Side-chain swaps in a nanobody against pyridoxamine 5'-phosphate oxidase

The target was pyridoxamine 5'-phosphate oxidase from Actinomycetota: MSRALDPVVPPPLRALLDADPGAEAADGFTLLLLTTRADGWPHQAMLSVGEVACAGDDRLALAVWPSSSSTANLRERGRATLTAVVDGVSYLLRLDVREAGELATPLGGTLARFDARVVAAVADEAPYARLEDGVRFTLNDRDATLTRWREVKEALR

Starting nanobody, numbered sequentially along the chain: QVQLVESGGGVVQPGRSLRLSCAASGSVSDINLMGWYRQAPGKQRELVASIIISTGTTNYADSVKGRFTISRDNSKNTMYLQMNSLKPEDTAVYYCYAERWPKSDIFPAAIISYWGQGTQVTVSS

Folding the sequences together gives this model.
């Protein structure tokens, strides 16, 4: 059943976002970032825990590729929905979003930073089904990718 | 795949110059950034210089600013590192580096990295 939460990052999701991207619970974990195109169709991106950081109880920072469709939508509309499945619960966060410059990385920065405020949070469960997972992944070059995500996440904090 | 081949390393006296070259071949059209890393014995690999292919924007480590210059010849897919006023602390294996920024909404901060085999630079008094 759907229930409105305080407009903050839910503790189970915060625990995953605060973890090292290579930690067991965070490994393979995916968040969905939904934005609205100019034509009204939703647009979907998949984020790892290395591309999102908590900045306060109701605050997040996101790292996205500067010329992506998600970046264009965020610049134009300043809103996004972030969803994730954690321990059988579907979480949905509605975000007000503002571009906050570029992330500096060891190689001179190529990512756009967005600061987000949680304006609404919803938890949902079904009495007739147990959610097992959201989208899961394995990495083709784990060490290289985790090294990159740790650098990005540190820059977001 | 992308292959990177370095050349131009060697042994030189302090205060002298060397020019490193890196030839890139294979699927080079989508490379977004090239650069040079170095690793001295017992130390972590560190960025020396980088260049963003689309803008020509360069970045340098503080330890080499004013002494090293990165440049690129677009027609030959070749990157250079001009190393002037070399010091003993510049002694290291120098690696050519390239990365692609996949144009994807799946993990948009992830990159694909390519490394050369390295070329030794030794600055000895």
């Amino acid at each position: 059943m759907s229930r409105a939460l305080d407009p903050v990052v839910p503790p189970p999701l915060r625990a995953l976002l605060d973890a090292d991207p290579g930690a067991e619970a965070a490994d393979g974990f995916t968040l969905l970032l939904l934005t609205t195109r100019a034509d009204g169709w939703p647009h979907q991106a998949m984020l790892s825990v290395g591309e999102v950081a908590c900045a306060g109880d109701d605050r997040l920072a996101l790292a996205v590729w500067p010329s992506s469709s998600s970046t264009a939508n965020l610049r134009e509309r300043g809103r996004a929905t972030l969803t994730a499945v954690v321990d059988g619960v579907s979480y949905l966060l509605r975000l007000d979003v503002r571009e906050a410059g570029e992330l500096a990385t060891p190689l001179g920065g190529t990512l756009a930073r967005f600061d987000a405020r949680v304006v609404a949070a919803v938890a949902d469960e079904a009495p007739y089904a147990r959610l097992e997972d959201g989208v899961r992944f394995t990495l083709n070059d784990r060490d290289a990718t985790l090294t990159r995500w740790r650098e990005v996440k540190e820059a977001l904090r | 795949q992308v292959q990177l081949v370095e050349s131009g390393g060697g042994v030189v006296q302090p205060g002298r110059s060397l020019r490193l070259s890196c030839a890139a071949s294979g699927s080079v059209s989508d490379i977004n950034l090239m650069g040079w890393y170095r690793q001295a014995p017992g130390k972590q690999r560190e960025l020396v210089a980088s260049i963003i292919i689309s803008t020509g924007t360069t970045n340098y480590a503080d330890s080499v600013k004013g002494r090293f210059t990165i440049s690129r010849d677009n027609s030959k897919n070749t990157m250079y590192l001009q190393m002037n006023s070399l010091k003993p602390e510049d002694t290291a294996v120098y690696y050519c580096y390239a990365e692609r920024w996949p144009k994807s909404d799946i993990f948009p901060a992830a990159i694909i990295s390519y490394w050369g085999q390295g070329t030794q630079v030794t600055v000895s008094s």

All structures and changes in binding described here were predictions, not measurements.

Trial 1. P108S lowered predicted affinity relative to the starting design, the first parent. In the binder's CDR3, P108 had rested against the target's L47, E51 and V64, whereas the serine variant could not be placed reliably. Proline probably supplied both a nonpolar surface and a stiffened loop. The parent was kept.

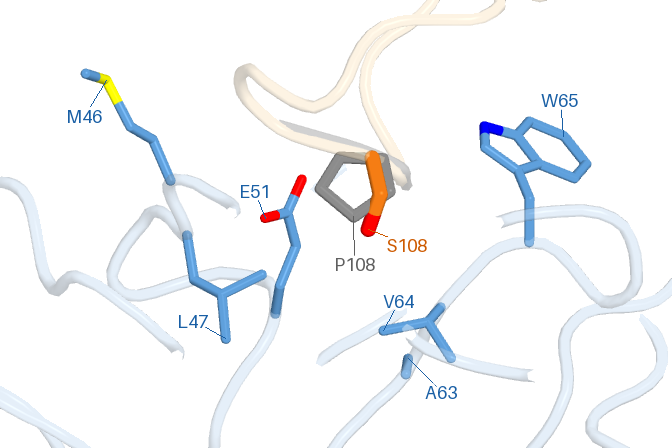
P108S near the target's L47, E51 and V64, with the old side chain gray, the new one orange and target residues blue. The close-ups each come from a single predicted structure, whose polar contacts are dashed; some don't hold up in repeat predictions, and the text doesn't count them.

Trial 2. A110D was predicted to diminish binding greatly and was discarded. This CDR3 alanine had only grazed the target's E51, R148 and W149, yet aspartate left the binding mode uncertain. Burying a carboxylate near E51 may have cost more than R148 could repay.

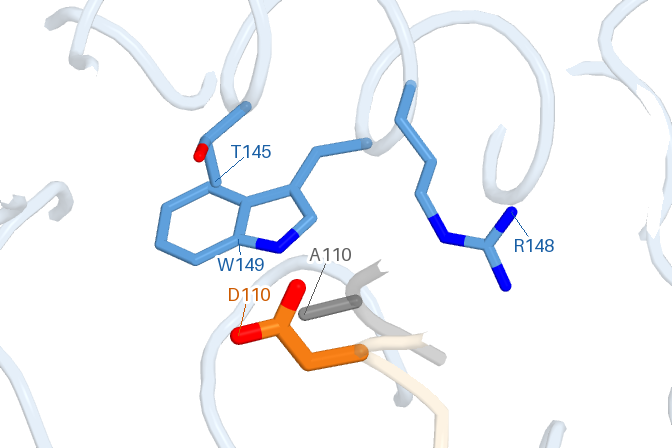
A110D beside the target's T145, R148 and W149.

Trial 3. With K103R in CDR3, predicted affinity was essentially unchanged, and the parent stood. Both long, basic side chains lay against the target's W65, suggesting that either suited its aromatic face. Elsewhere, the binder's I52 met target G108 and its N59 hydrogen-bonded to the backbone of target P106, while its framework Y37 left target L107.

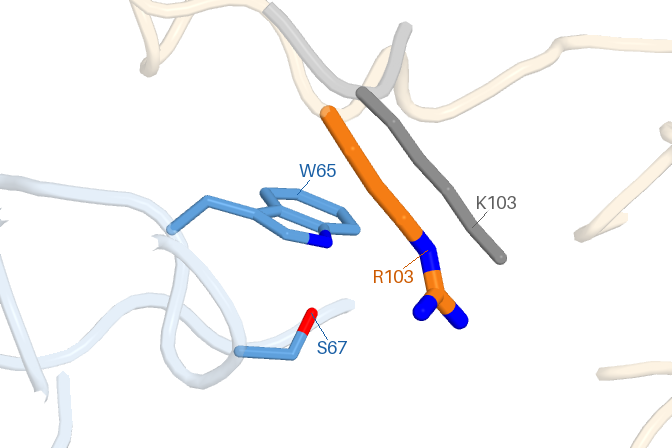
K103R with the target's W65 and S67.

Trial 4. N59T+D105T+A109D+A110V gave a much poorer predicted binder and was dropped. No dependable pose emerged. In the parent, binder D105 had hydrogen-bonded to the target's H43 and S70, and binder A109 had sat against target E51, L111 and V152. Threonine may have broken those bonds, and aspartate may have repelled E51, but no single swap could be blamed.

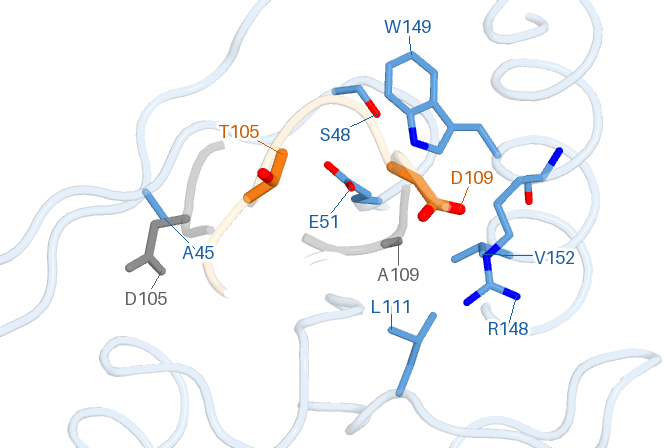
A109D and D105T laid onto the parent's pose, with the target's A45, E51 and R148.

Trial 5. I52S+I106M+F107K+A109N made the nanobody far less likely to bind, by the model, and was not retained. The binder's I52 and I106 had made only glancing contacts, but its F107 had nestled among the target's M46, L47, S48, F137 and W149. A charged lysine in that largely hydrophobic site was one plausible reason the variant lacked a credible pose.

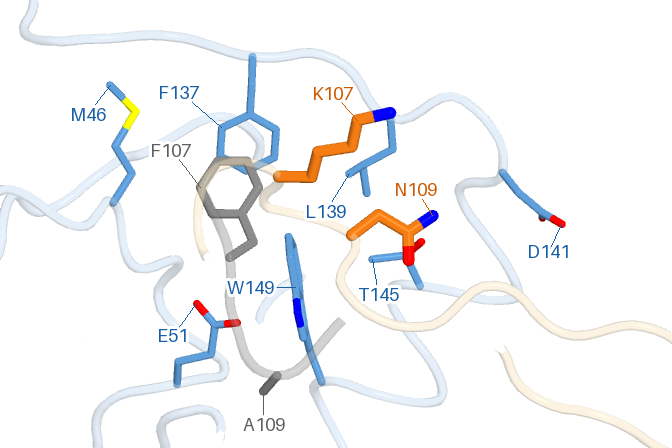
A109N and F107K superposed on the parent's pose, near the target's M46, E51, F137 and W149.

Trial 6. Under S50T+D105F+A109L+A110E, predicted affinity fell, so the parent remained. The binder's S50, in CDR2, had no stable contact to lose. In CDR3, however, phenylalanine could not reproduce the side-chain hydrogen bonds of D105, and both alanines became bulkier near the target's E51. The pose was too uncertain to show which change mattered.

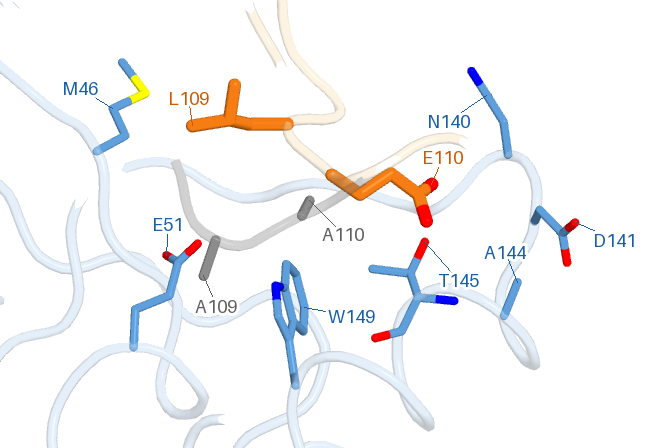
A110E and A109L laid onto the parent's pose, among the target's E51, T145 and W149.

Trial 7. N32I+S54A+W101F+I111V was predicted to boost binding and became the parent. In CDR3, F101 kept the tryptophan's contact with target W65 and added target L111. Binder V111 retained the isoleucine's contact with target R148, also reached A144 and T145 on that helix, and hydrogen-bonded to T145 through its backbone. Binder I32 in CDR1 newly brushed target L107 and G109, and A54 in CDR2 brushed target G108.

Elsewhere, binder E99 formed a salt bridge with target R148, binder D105 bonded to target S68, and binder F107 reached target T30. A few contacts went, including the backbone bond from binder A109 to target R148. The smaller CDR3 side chains may have let the loop seat more closely, though the credit belonged to the set.

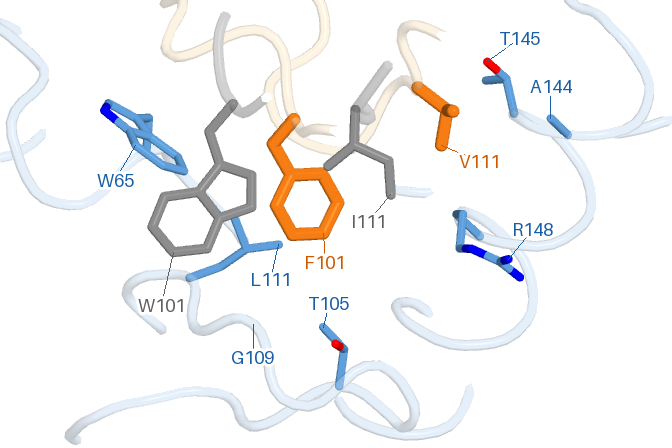
I111V and W101F with the target's W65, L111, T145 and R148.

Trial 8. L33T+I52T+I106A+V111L lowered predicted affinity sharply and was set aside. The binder's L33 and I52 had both leaned on target L107, and its I106 on target M46. The swaps reduced these nonpolar surfaces while enlarging binder V111 against the target's A144, T145 and R148. Either effect might explain why the model found no convincing placement.

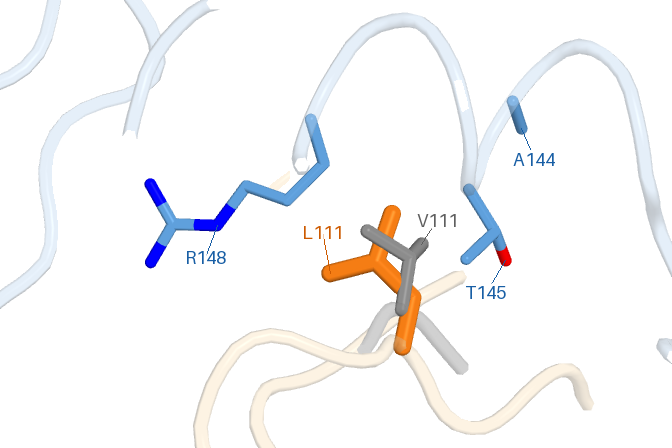
V111L beside the target's A144, T145 and R148.

Trial 9. A109K produced a far poorer predicted binder, leaving the parent in place. The binder's alanine had fitted against target E51 and V152, its backbone hydrogen-bonding to target E51 and W149. Lysine might have paired with the glutamate, but no trustworthy pose resulted, suggesting that space mattered more here than complementary charge.

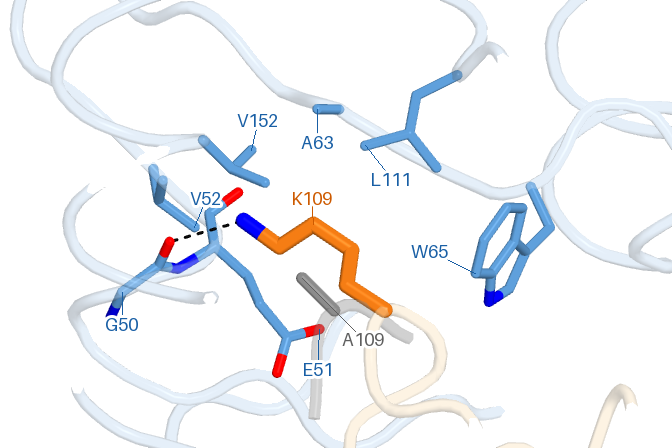
A109K among the target's E51, L111 and V152.

Trial 10. L33F raised predicted affinity and was carried forward as the parent. At this CDR1 position, leucine had touched the target's L107, whereas phenylalanine lay against the target's R148. An aromatic ring can pack along arginine and attract its positive charge, which may have accounted for the gain.

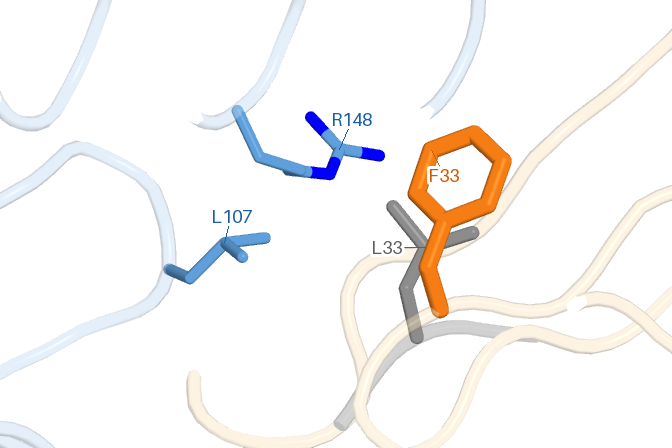
L33F with the target's L107 and R148.

Trial 11. D105E was predicted to diminish binding severely and was rejected. The binder's aspartate had hydrogen-bonded to the target's H43, S68 and S70. Glutamate kept the S70 bonds and the backbone pairing with target M46, and added a bond to the backbone of target S69, but lost the bonds to H43 and S68. Binder I32 and I52 also left target L107, and binder E99 lost its salt bridge. With charge conserved, the extra methylene probably displaced the nanobody slightly.

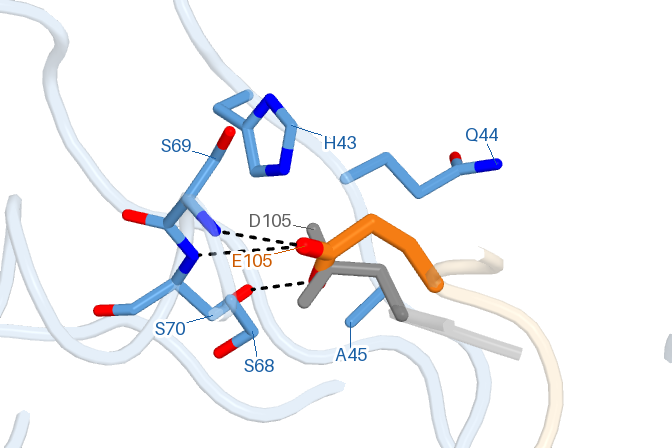
D105E beside the target's H43, S68, S69 and S70.

Trial 12. A110G left the nanobody much less likely to bind, by the model, and was not adopted. The binder's alanine had rested on target W149. With glycine, the pose shifted and the backbone bonded to target W65 instead, while binder I32 and I52 slipped off target L107 and the salt bridge to target R148 disappeared. Together with A110D, this suggested that a small nonpolar side chain held the loop in position.

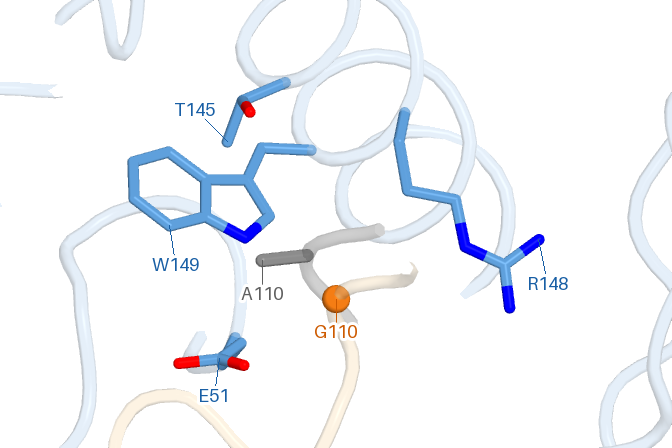
A110G near the target's E51, R148 and W149.

Trial 13. For F33L+T55I+S104Y+F107W, predicted affinity fell steeply, and the parent was retained. The set undid the CDR1 gain of trial 10 and enlarged binder T55 and S104, which had only skimmed target P106 and W65, respectively. Tryptophan may also have overfilled the site between the target's M46, F137 and W149, although no reliable pose was available to confirm this.

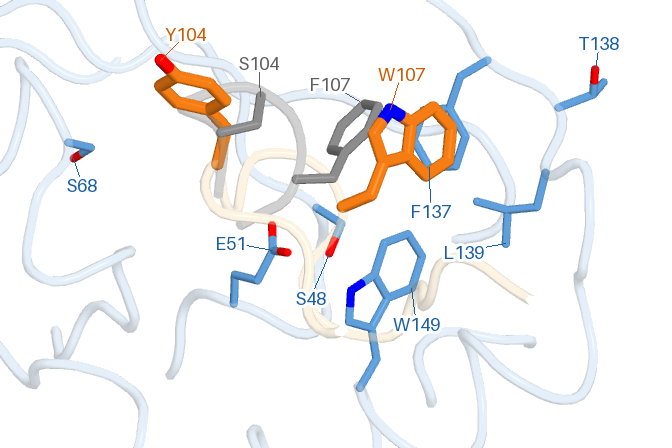
F107W and S104Y laid onto the parent's pose, with the target's S68, F137 and W149.

Trial 14. P102G left predicted binding about level and did not replace the parent. Neither residue at this CDR3 position touched the target consistently, although neighbouring F101 lost contact with target T110. Unlike the binder's P108, this proline appeared dispensable, perhaps because it lay off the contact surface.

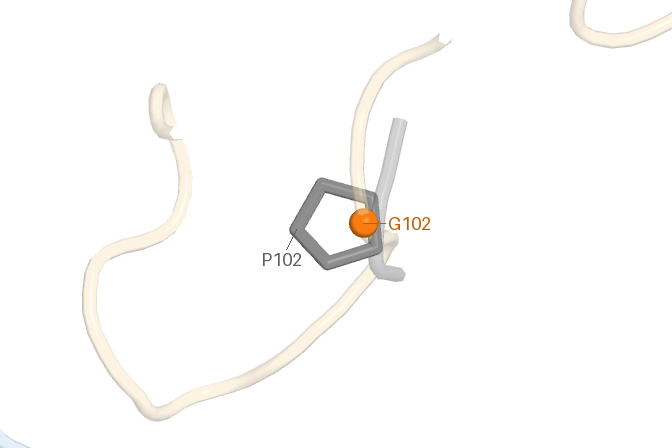
P102G, with no target residue close enough to be drawn.

Trial 15. S104T+F107M+P108D+S113R was a markedly poorer predicted binder and was abandoned. Its position on the target was unresolved. The set removed the aromatic ring of binder F107, put an acid where binder P108 had met target L47, E51, V64 and W65, and replaced binder S113 beside target D141. Any attraction between arginine and D141 evidently failed to compensate.

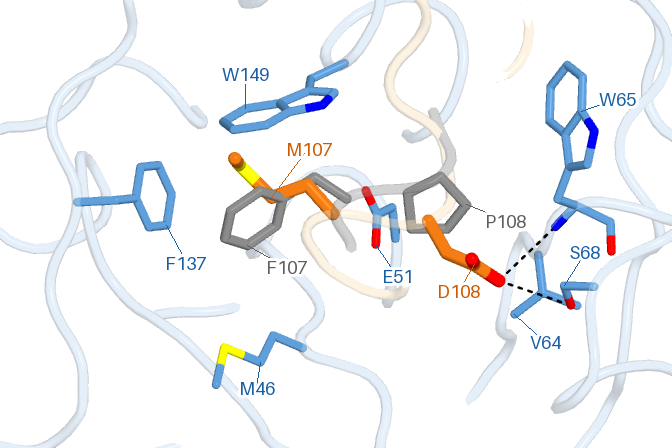
F107M and P108D among the target's M46, E51, V64 and F137.

Trial 16. K103N+F107Y+P108F+S113N caused a large fall in predicted affinity and was not kept. The pose moved, and two binder residues roughly traded sites: Y107 took the proline's place against target L47, E51, V64 and W65, while F108 entered the site lined by target M46 and F137. Neither new asparagine held a steady contact, binder D105 lost its bond to target S68, and binder I32 and I52 left target L107. Filling both sites was apparently not enough.

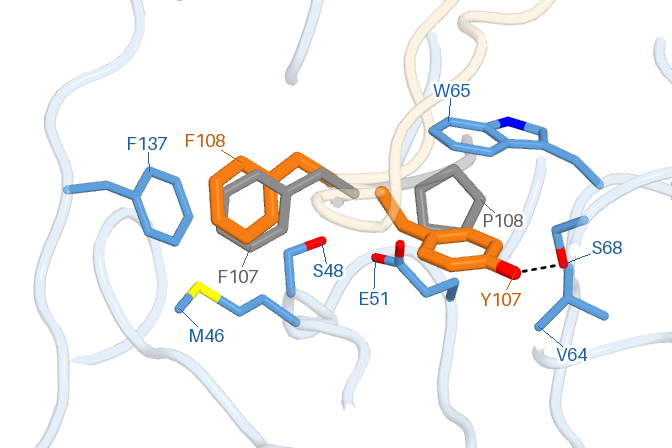
F107Y and P108F with the target's M46, V64, W65 and F137.

The best design was that of trial 10, carrying N32I+L33F+S54A+W101F+I111V. It was a far better predicted binder than the start, with moderate confidence in the modelled interface.

Its sequence was: QVQLVESGGGVVQPGRSLRLSCAASGSVSDIIFMGWYRQAPGKQRELVASIIIATGTTNYADSVKGRFTISRDNSKNTMYLQMNSLKPEDTAVYYCYAERFPKSDIFPAAVISYWGQGTQVTVSS

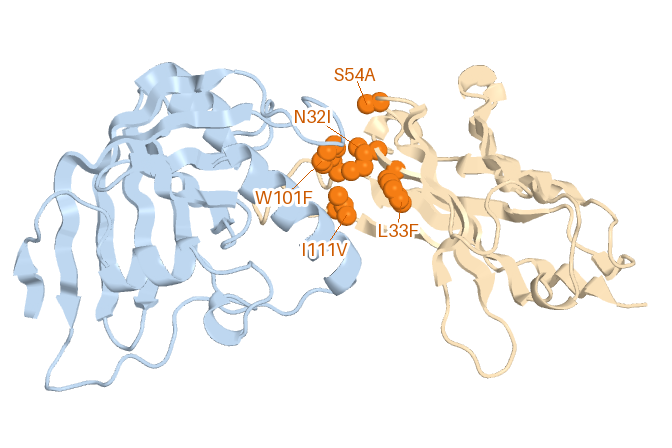
The final complex, with the target pale blue, the binder pale orange and side chains that differ from the start as orange spheres.

Overall, the predictions favored a closely fitted CDR3. It needed aspartate at binder position 105 for the target's H43, S68 and S70, and proline at 108 against target L47 and V64. Alanine suited binder positions 109 and 110, beside target E51, V152 and W149. Phenylalanine at 107 filled the site between target M46, F137 and W149, though its replacements were tested only in combination.

Around this core, the model favored surrounding target R148 with the binder's aromatic F33, acidic E99 and compact V111. Nonpolar I32 and I52 covered target L107, while binder F101 and a long basic residue at 103 covered target W65. The changes to avoid were a longer acid at binder position 105, serine at 108, charge or bulk at 109 and 110, and glycine at 110.